# Reshaping a minibinder against a DUF3833 family protein

The target, a DUF3833 family protein from Neptunomonas: MYLCNRVGGQVSDSSFCQPTLNIFEYFRGKTQAAGLFEDRFGRIQRSFVVSVDGTVDEGNLTLDEHFIFDDGKKEHRIWRIQNRAGSYIGFADDIPSQARGKAEGNRFSWRYQMALRAGGIPIKFAFDDKMVLFSGGVMVSRARITKWGLHVGTVTIVFTKED

The starting design, a helical minibinder of 67 residues: MSEDIKIIKKLFEILNSPDTPEELEKAVELMAKLSDEELEKFIKKFKDLSPDFGKEIEERVRKKREK

Predicted structure:
Amino acid sequence: MYLCNRVGGQVSDSSFCQPTLNIFEYFRGKTQAAGLFEDRFGRIQRSFVVSVDGTVDEGNLTLDEHFIFDDGKKEHRIWRIQNRAGSYIGFADDIPSQARGKAEGNRFSWRYQMALRAGGIPIKFAFDDKMVLFSGGVMVSRARITKWGLHVGTVTIVFTKED
Amino acid sequence: MSEDIKIIKKLFEILNSPDTPEELEKAVELMAKLSDEELEKFIKKFKDLSPDFGKEIEERVRKKREK
Repeated sequence: MYLCNRVGGQVSDSSFCQPTLNIFEYFRGKTQAAGLFEDRFGRIQRSFVVSVDGTVDEGNLTLDEHFIFDDGKKEHRIWRIQNRAGSYIGFADDIPSQARGKAEGNRFSWRYQMALRAGGIPIKFAFDDKMVLFSGGVMVSRARITKWGLHVGTVTIVFTKED
Repeated sequence: MSEDIKIIKKLFEILNSPDTPEELEKAVELMAKLSDEELEKFIKKFKDLSPDFGKEIEERVRKKREK
């Protein structure tokens, strides 16, 4: 987006540059994130940090995610993502069906059902995850979580690129 | 096999099926048939993930039992 305001070789910076979000390029290499889960009443129930190592090989993006939660618990997820002519397909061990997404400009949307463990059993929840890329490599995602059509809560995650 | 075990198996099938609003009533009906002990254990699973969501499910089951 920064380039969209360019005139005569001069670089001008507007208050909202809208860079194109290509999740293959964004996640290539190391990415850091911090996030929180809010219940239906907006109360913060959990917070966490994530280290993401992204690799691209022959049109496949692998995201190796390492979570640390505020209770000290650690979790690990590997996403495998493909871009099939603008339709993004994703797989992970805790996503029993494939995730589906699309990119539009500086935005990416992603829908999936994820099995979350509760008392040792996996329970599927529906996620509607929307991401927006800002200049400076900051990406904000917000996912609405539902079960049986009922709002369970919202996850907000802020991603930044590691040097 | 106890009646609780049969109900829990059906609940796990619903939990593993695609998540749709239509499955809510089926799940509440099944949970309403559990013994108090097994219902409490099952509801705790939802409360551990989200306390207010777990309370919502608990209230719906309570109302179904009073029918």

The target site is a largely hydrophobic stretch of strands, including I121, I123, F125, L150 and V152. Beside it lie a loop carrying W148 and a more polar loop containing D39, R40 and F41. All structures and binding effects here are computed, not measured, and may be mistaken. Each round alters the working design, the best one so far.

## Helices 3 and 4

The first round, D52S/F53W, is predicted to strengthen binding. In helix 4, serine gives up a salt bridge to target R40 but removes a negative charge near target D39. The larger tryptophan keeps the phenylalanine's contacts and also reaches target F125 and W148, while binder S50 gains a hydrogen bond to the target V152 backbone. Less repulsion or fuller packing could explain the gain. Both swaps enter the working design.

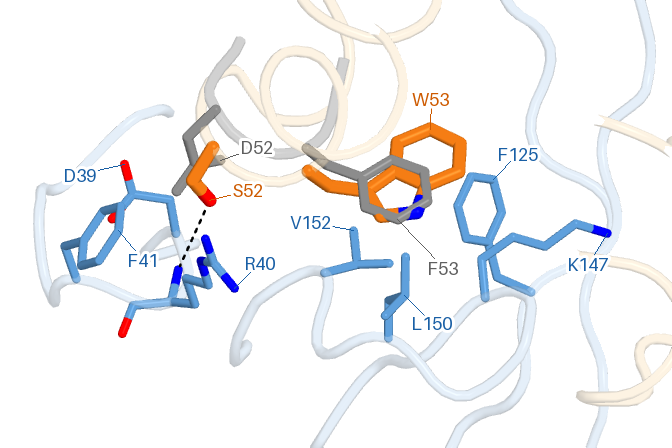
D52S/F53W near target D39, R40, F125 and L150, with old side chains gray, new ones orange and target residues blue. The close-ups each come from a single predicted structure, whose polar contacts are dashed; the text follows the consensus of the predictions, so the two can differ.

S50V/S52K is predicted to weaken binding sharply. Valine, in the loop before helix 4, has no hydroxyl, and both the hydrogen bond to target V152 and the contact with target F37 disappear. Lysine brings a positive charge close to target R40. Both serines stay.

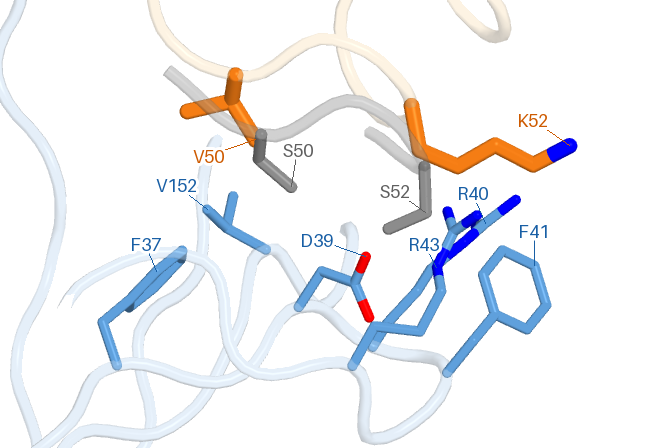
S50V/S52K beside target F37, D39, R40 and V152.

With L49I/I57V, predicted binding strengthens. Isoleucine in helix 3 still meets target A118 and F125, valine in helix 4 still meets target W148, and binder E56 now touches target L150. These similar contacts leave the gain largely unexplained, though a subtly better fit is plausible. Both swaps carry forward.

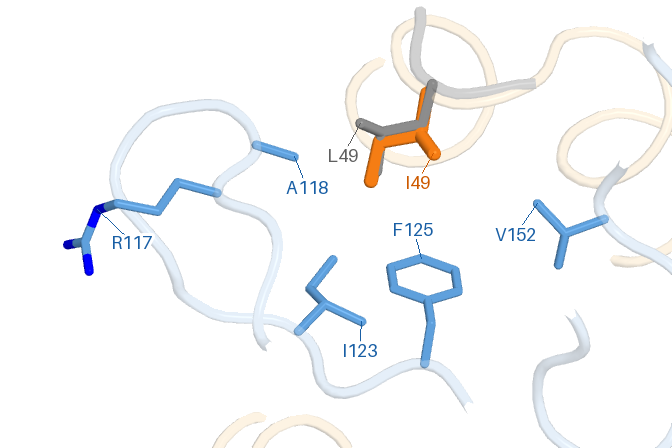
L49I among target A118, I123, F125 and V152.

## Helix 2 and the W148 loop

P18G/L24G leaves predicted binding about the same. The binder's loop proline only grazed the target, but L24 in helix 2 rested against target W148 and L150, and glycine surrenders most of that packing. Binder D19 trades its earlier hydrogen bonds for backbone bonds to target W148 and G149, which may compensate. Neither glycine is kept.

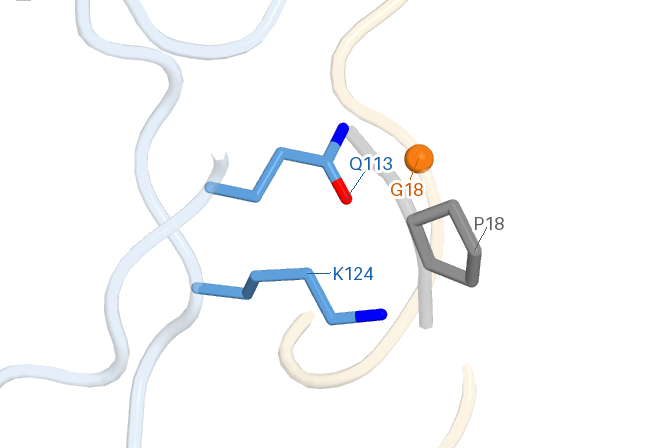
P18G near target Q113 and K124.

For L24V/A27V, the prediction is much weaker binding. Both helix 2 valines touch target W148, but position 24 no longer reaches target L150, and binder I14 and M31 lose hold of the tryptophan. Since glycine at 24 was tolerated, lost leucine packing seems an incomplete explanation. Valine at 27 may crowd the ring.

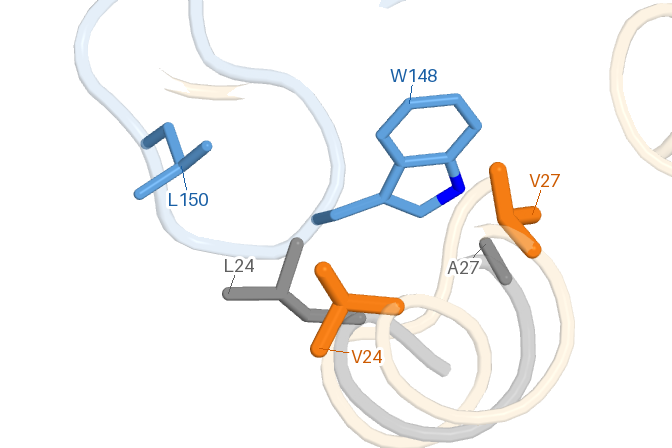
L24V/A27V against target W148 and L150.

L24E/F46M is also expected to weaken binding greatly. Glutamate sets a charge against target W148 and loses target L150, while methionine in helix 3 misses target I123, which phenylalanine covered. Either change could be costly on this nonpolar surface.

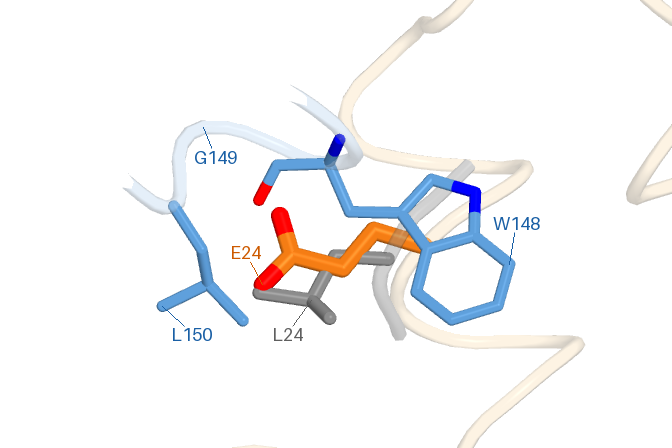
L24E beside target W148, G149 and L150.

The loop swaps D19E/T20F weaken predicted binding. Glutamate keeps a hydrogen bond to the target W148 backbone but loses the salt bridge to target K147 and the backbone bond to target Q113. Its extra length may suit this spot poorly. Phenylalanine, like the threonine it replaces, hardly reaches the target.

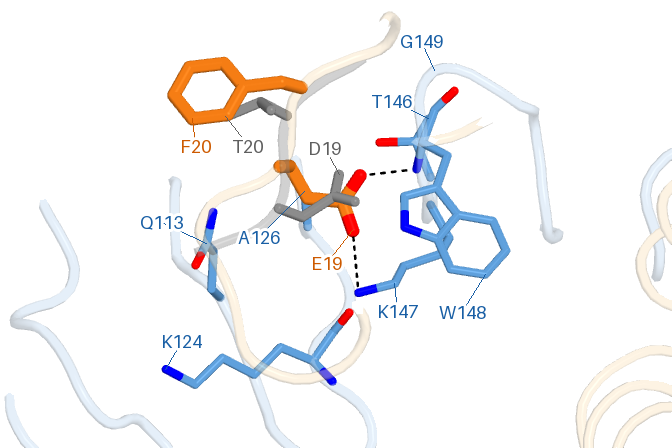
D19E/T20F near target Q113, K147 and W148.

## The R40 loop and the neighboring strands

S50L/S52D brings a large predicted loss of binding. Leucine reaches target F125 but gives up target F37 and the hydrogen bond to target V152. Aspartate forms a salt bridge with target R43, yet restores the negative charge beside target D39. As with valine and lysine here, the results suggest that small, neutral, polar side chains fit this corner better.

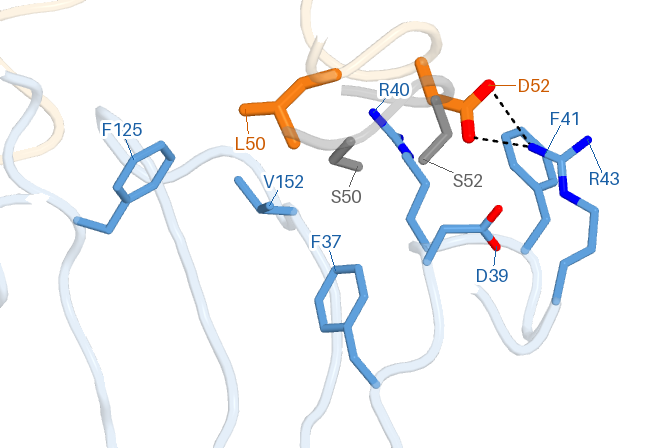
S50L/S52D among target F37, D39, R43 and V152.

A27V/E56M is predicted to weaken binding. Methionine in helix 4 touches target R40 but cannot replace glutamate's salt bridge to it. Binder I14 and M31 again lose target W148, and binder P21 loses target G149, just as with L24V/A27V. That recurrence points toward valine at 27 disturbing the packing.

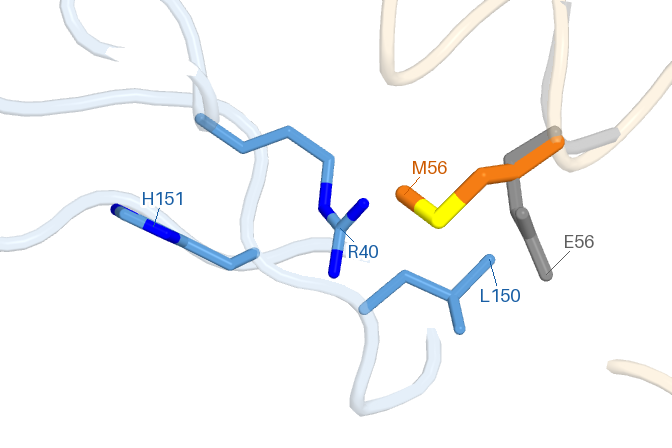
E56M near target R40, L150 and H151.

Predicted binding falls with K45E/I49V, both in helix 3. Glutamate gains a hydrogen bond to the target G119 backbone but loses lysine's contact with target I121. Valine still touches target A118 and F125, with one carbon fewer. Thinner hydrophobic packing may outweigh the new bond.

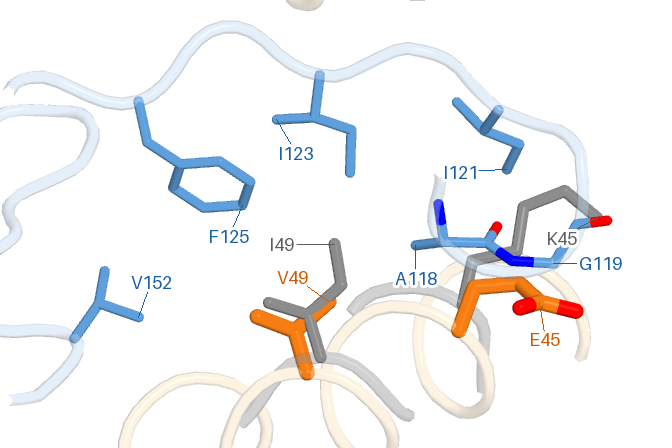
K45E/I49V beside target A118, G119, I121 and F125.

## Helix 1, the following loop and their neighbors

L15V/A27R is expected to weaken binding. Valine in helix 1 retains target I123 and W148, but the backbone bonds from binder positions 15 and 16 to target K124 vanish. Arginine touches target W148 while binder I14 loses it. New contacts from binder I8 and L11 to target I121 apparently do not compensate.

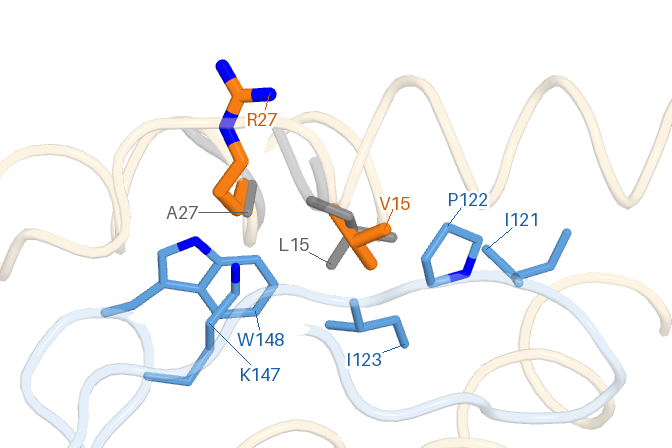
L15V/A27R near target I123, K147 and W148.

D19M/A27Y weakens predicted binding severely. Methionine spreads over target K124, F125 and A126 but cannot form the salt bridge to target K147. With tyrosine at 27, binder I14 and M31 once more lose target W148, suggesting that alanine's small size lets its neighbors close around the ring.

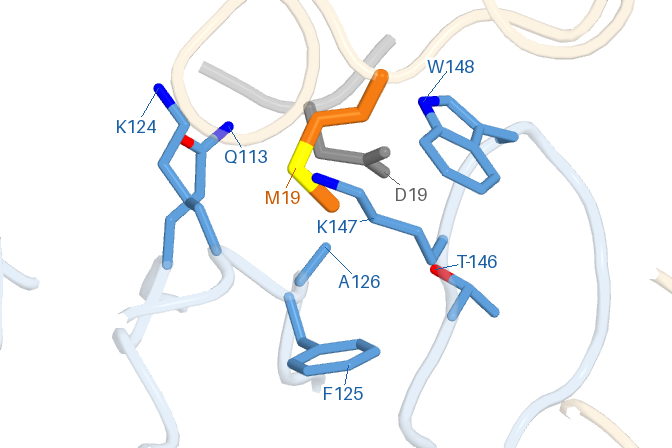
D19M among target K124, F125, A126 and K147.

F12K/E23D is predicted to strengthen binding. Lysine in helix 1 touches target I121 as phenylalanine did, presumably through its hydrocarbon stem. Aspartate in helix 2, like glutamate before it, only brushes target W148. The contacts do not explain the gain. Both swaps join the working design.

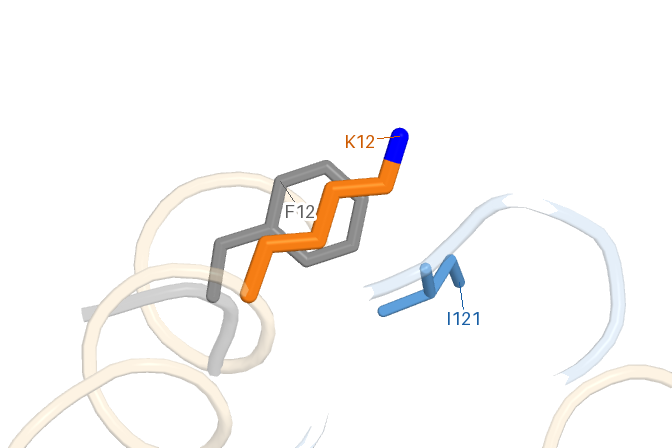
F12K beside target I121.

N16M/D19N makes little difference to predicted binding. Methionine in helix 1 keeps the backbone bond to target K124 and adds packing on target A115, I123 and K124. Asparagine loses the salt bridge to target K147 but hydrogen-bonds to the backbone of target T146 and W148. The salt bridge therefore looks replaceable in this pairing. Neither swap is adopted.

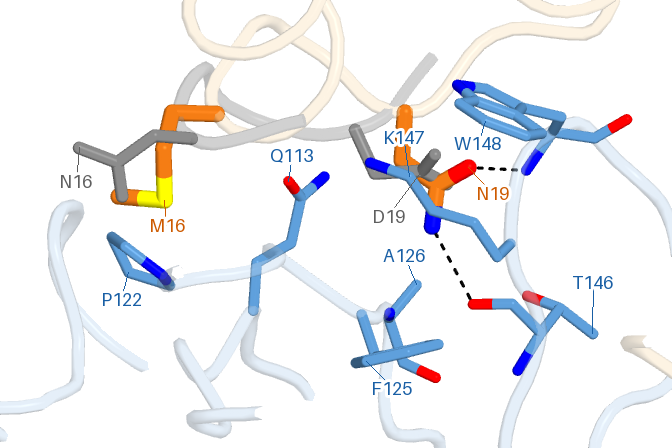
N16M/D19N near target P122, T146, K147 and W148.

With D19V/V57Q, binding is predicted to weaken. Valine at 19 lies against target Q113, K124, F125 and K147 but makes none of aspartate's polar links. Glutamine in helix 4 only skims target W148, where valine packed. Poorly matched polarity at either position could be responsible.

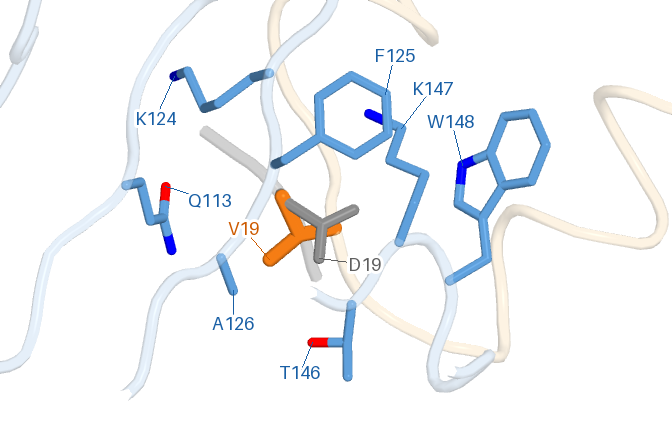
D19V among target Q113, K124, F125 and K147.

N16W/E56F lowers predicted binding. Tryptophan reaches target P96 and A115, but nearby binder D19 loses its links to target Q113 and its salt bridge to target K147. Phenylalanine keeps the contact with target L150 while forfeiting the salt bridge to target R40. The added aromatic surface seems not to repay these polar losses.

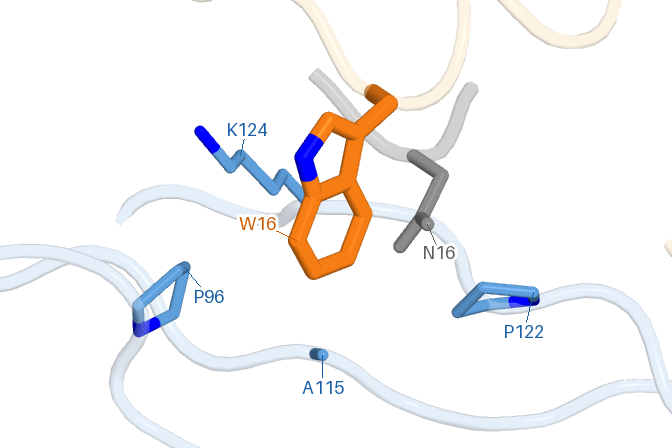
N16W beside target P96, A115, P122 and K124.

## The whole interface

The best design overall carries F12K/E23D/L49I/D52S/F53W/I57V. It has a confidently modelled interface and is predicted to bind far more strongly than the starting design.

Its sequence: MSEDIKIIKKLKEILNSPDTPEDLEKAVELMAKLSDEELEKFIKKFKDISPSWGKEVEERVRKKREK

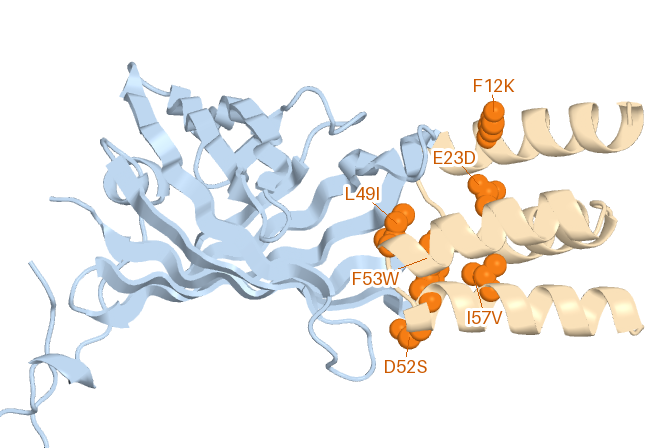
The final complex, with the target pale blue, the binder pale orange and side chains that differ from the start as orange spheres.

Because swaps came in pairs, preferences at single positions remain inferences. The predictions favor a nonpolar enclosure for target W148, built from binder I14, L15, L24, A27, M31, W53 and V57. Position 27 seems to need a small side chain, as every pair that enlarged it fared worse. A large aromatic at 53 spans target F125, W148, L150 and V152, while binder F46, I49 and the stem of K45 cover the adjoining strands.

At the edges, the predictions favor short polar side chains: serine at 50 for the target V152 backbone, serine at 52 between target D39 and R40, and aspartate, or possibly asparagine, at 19 beside target K147. Glutamate at 56 complements target R40. They argue against charge at 24 or 52, hydrophobic replacements at 19, 50 or 56, and added bulk that wins new contacts while displacing existing ones.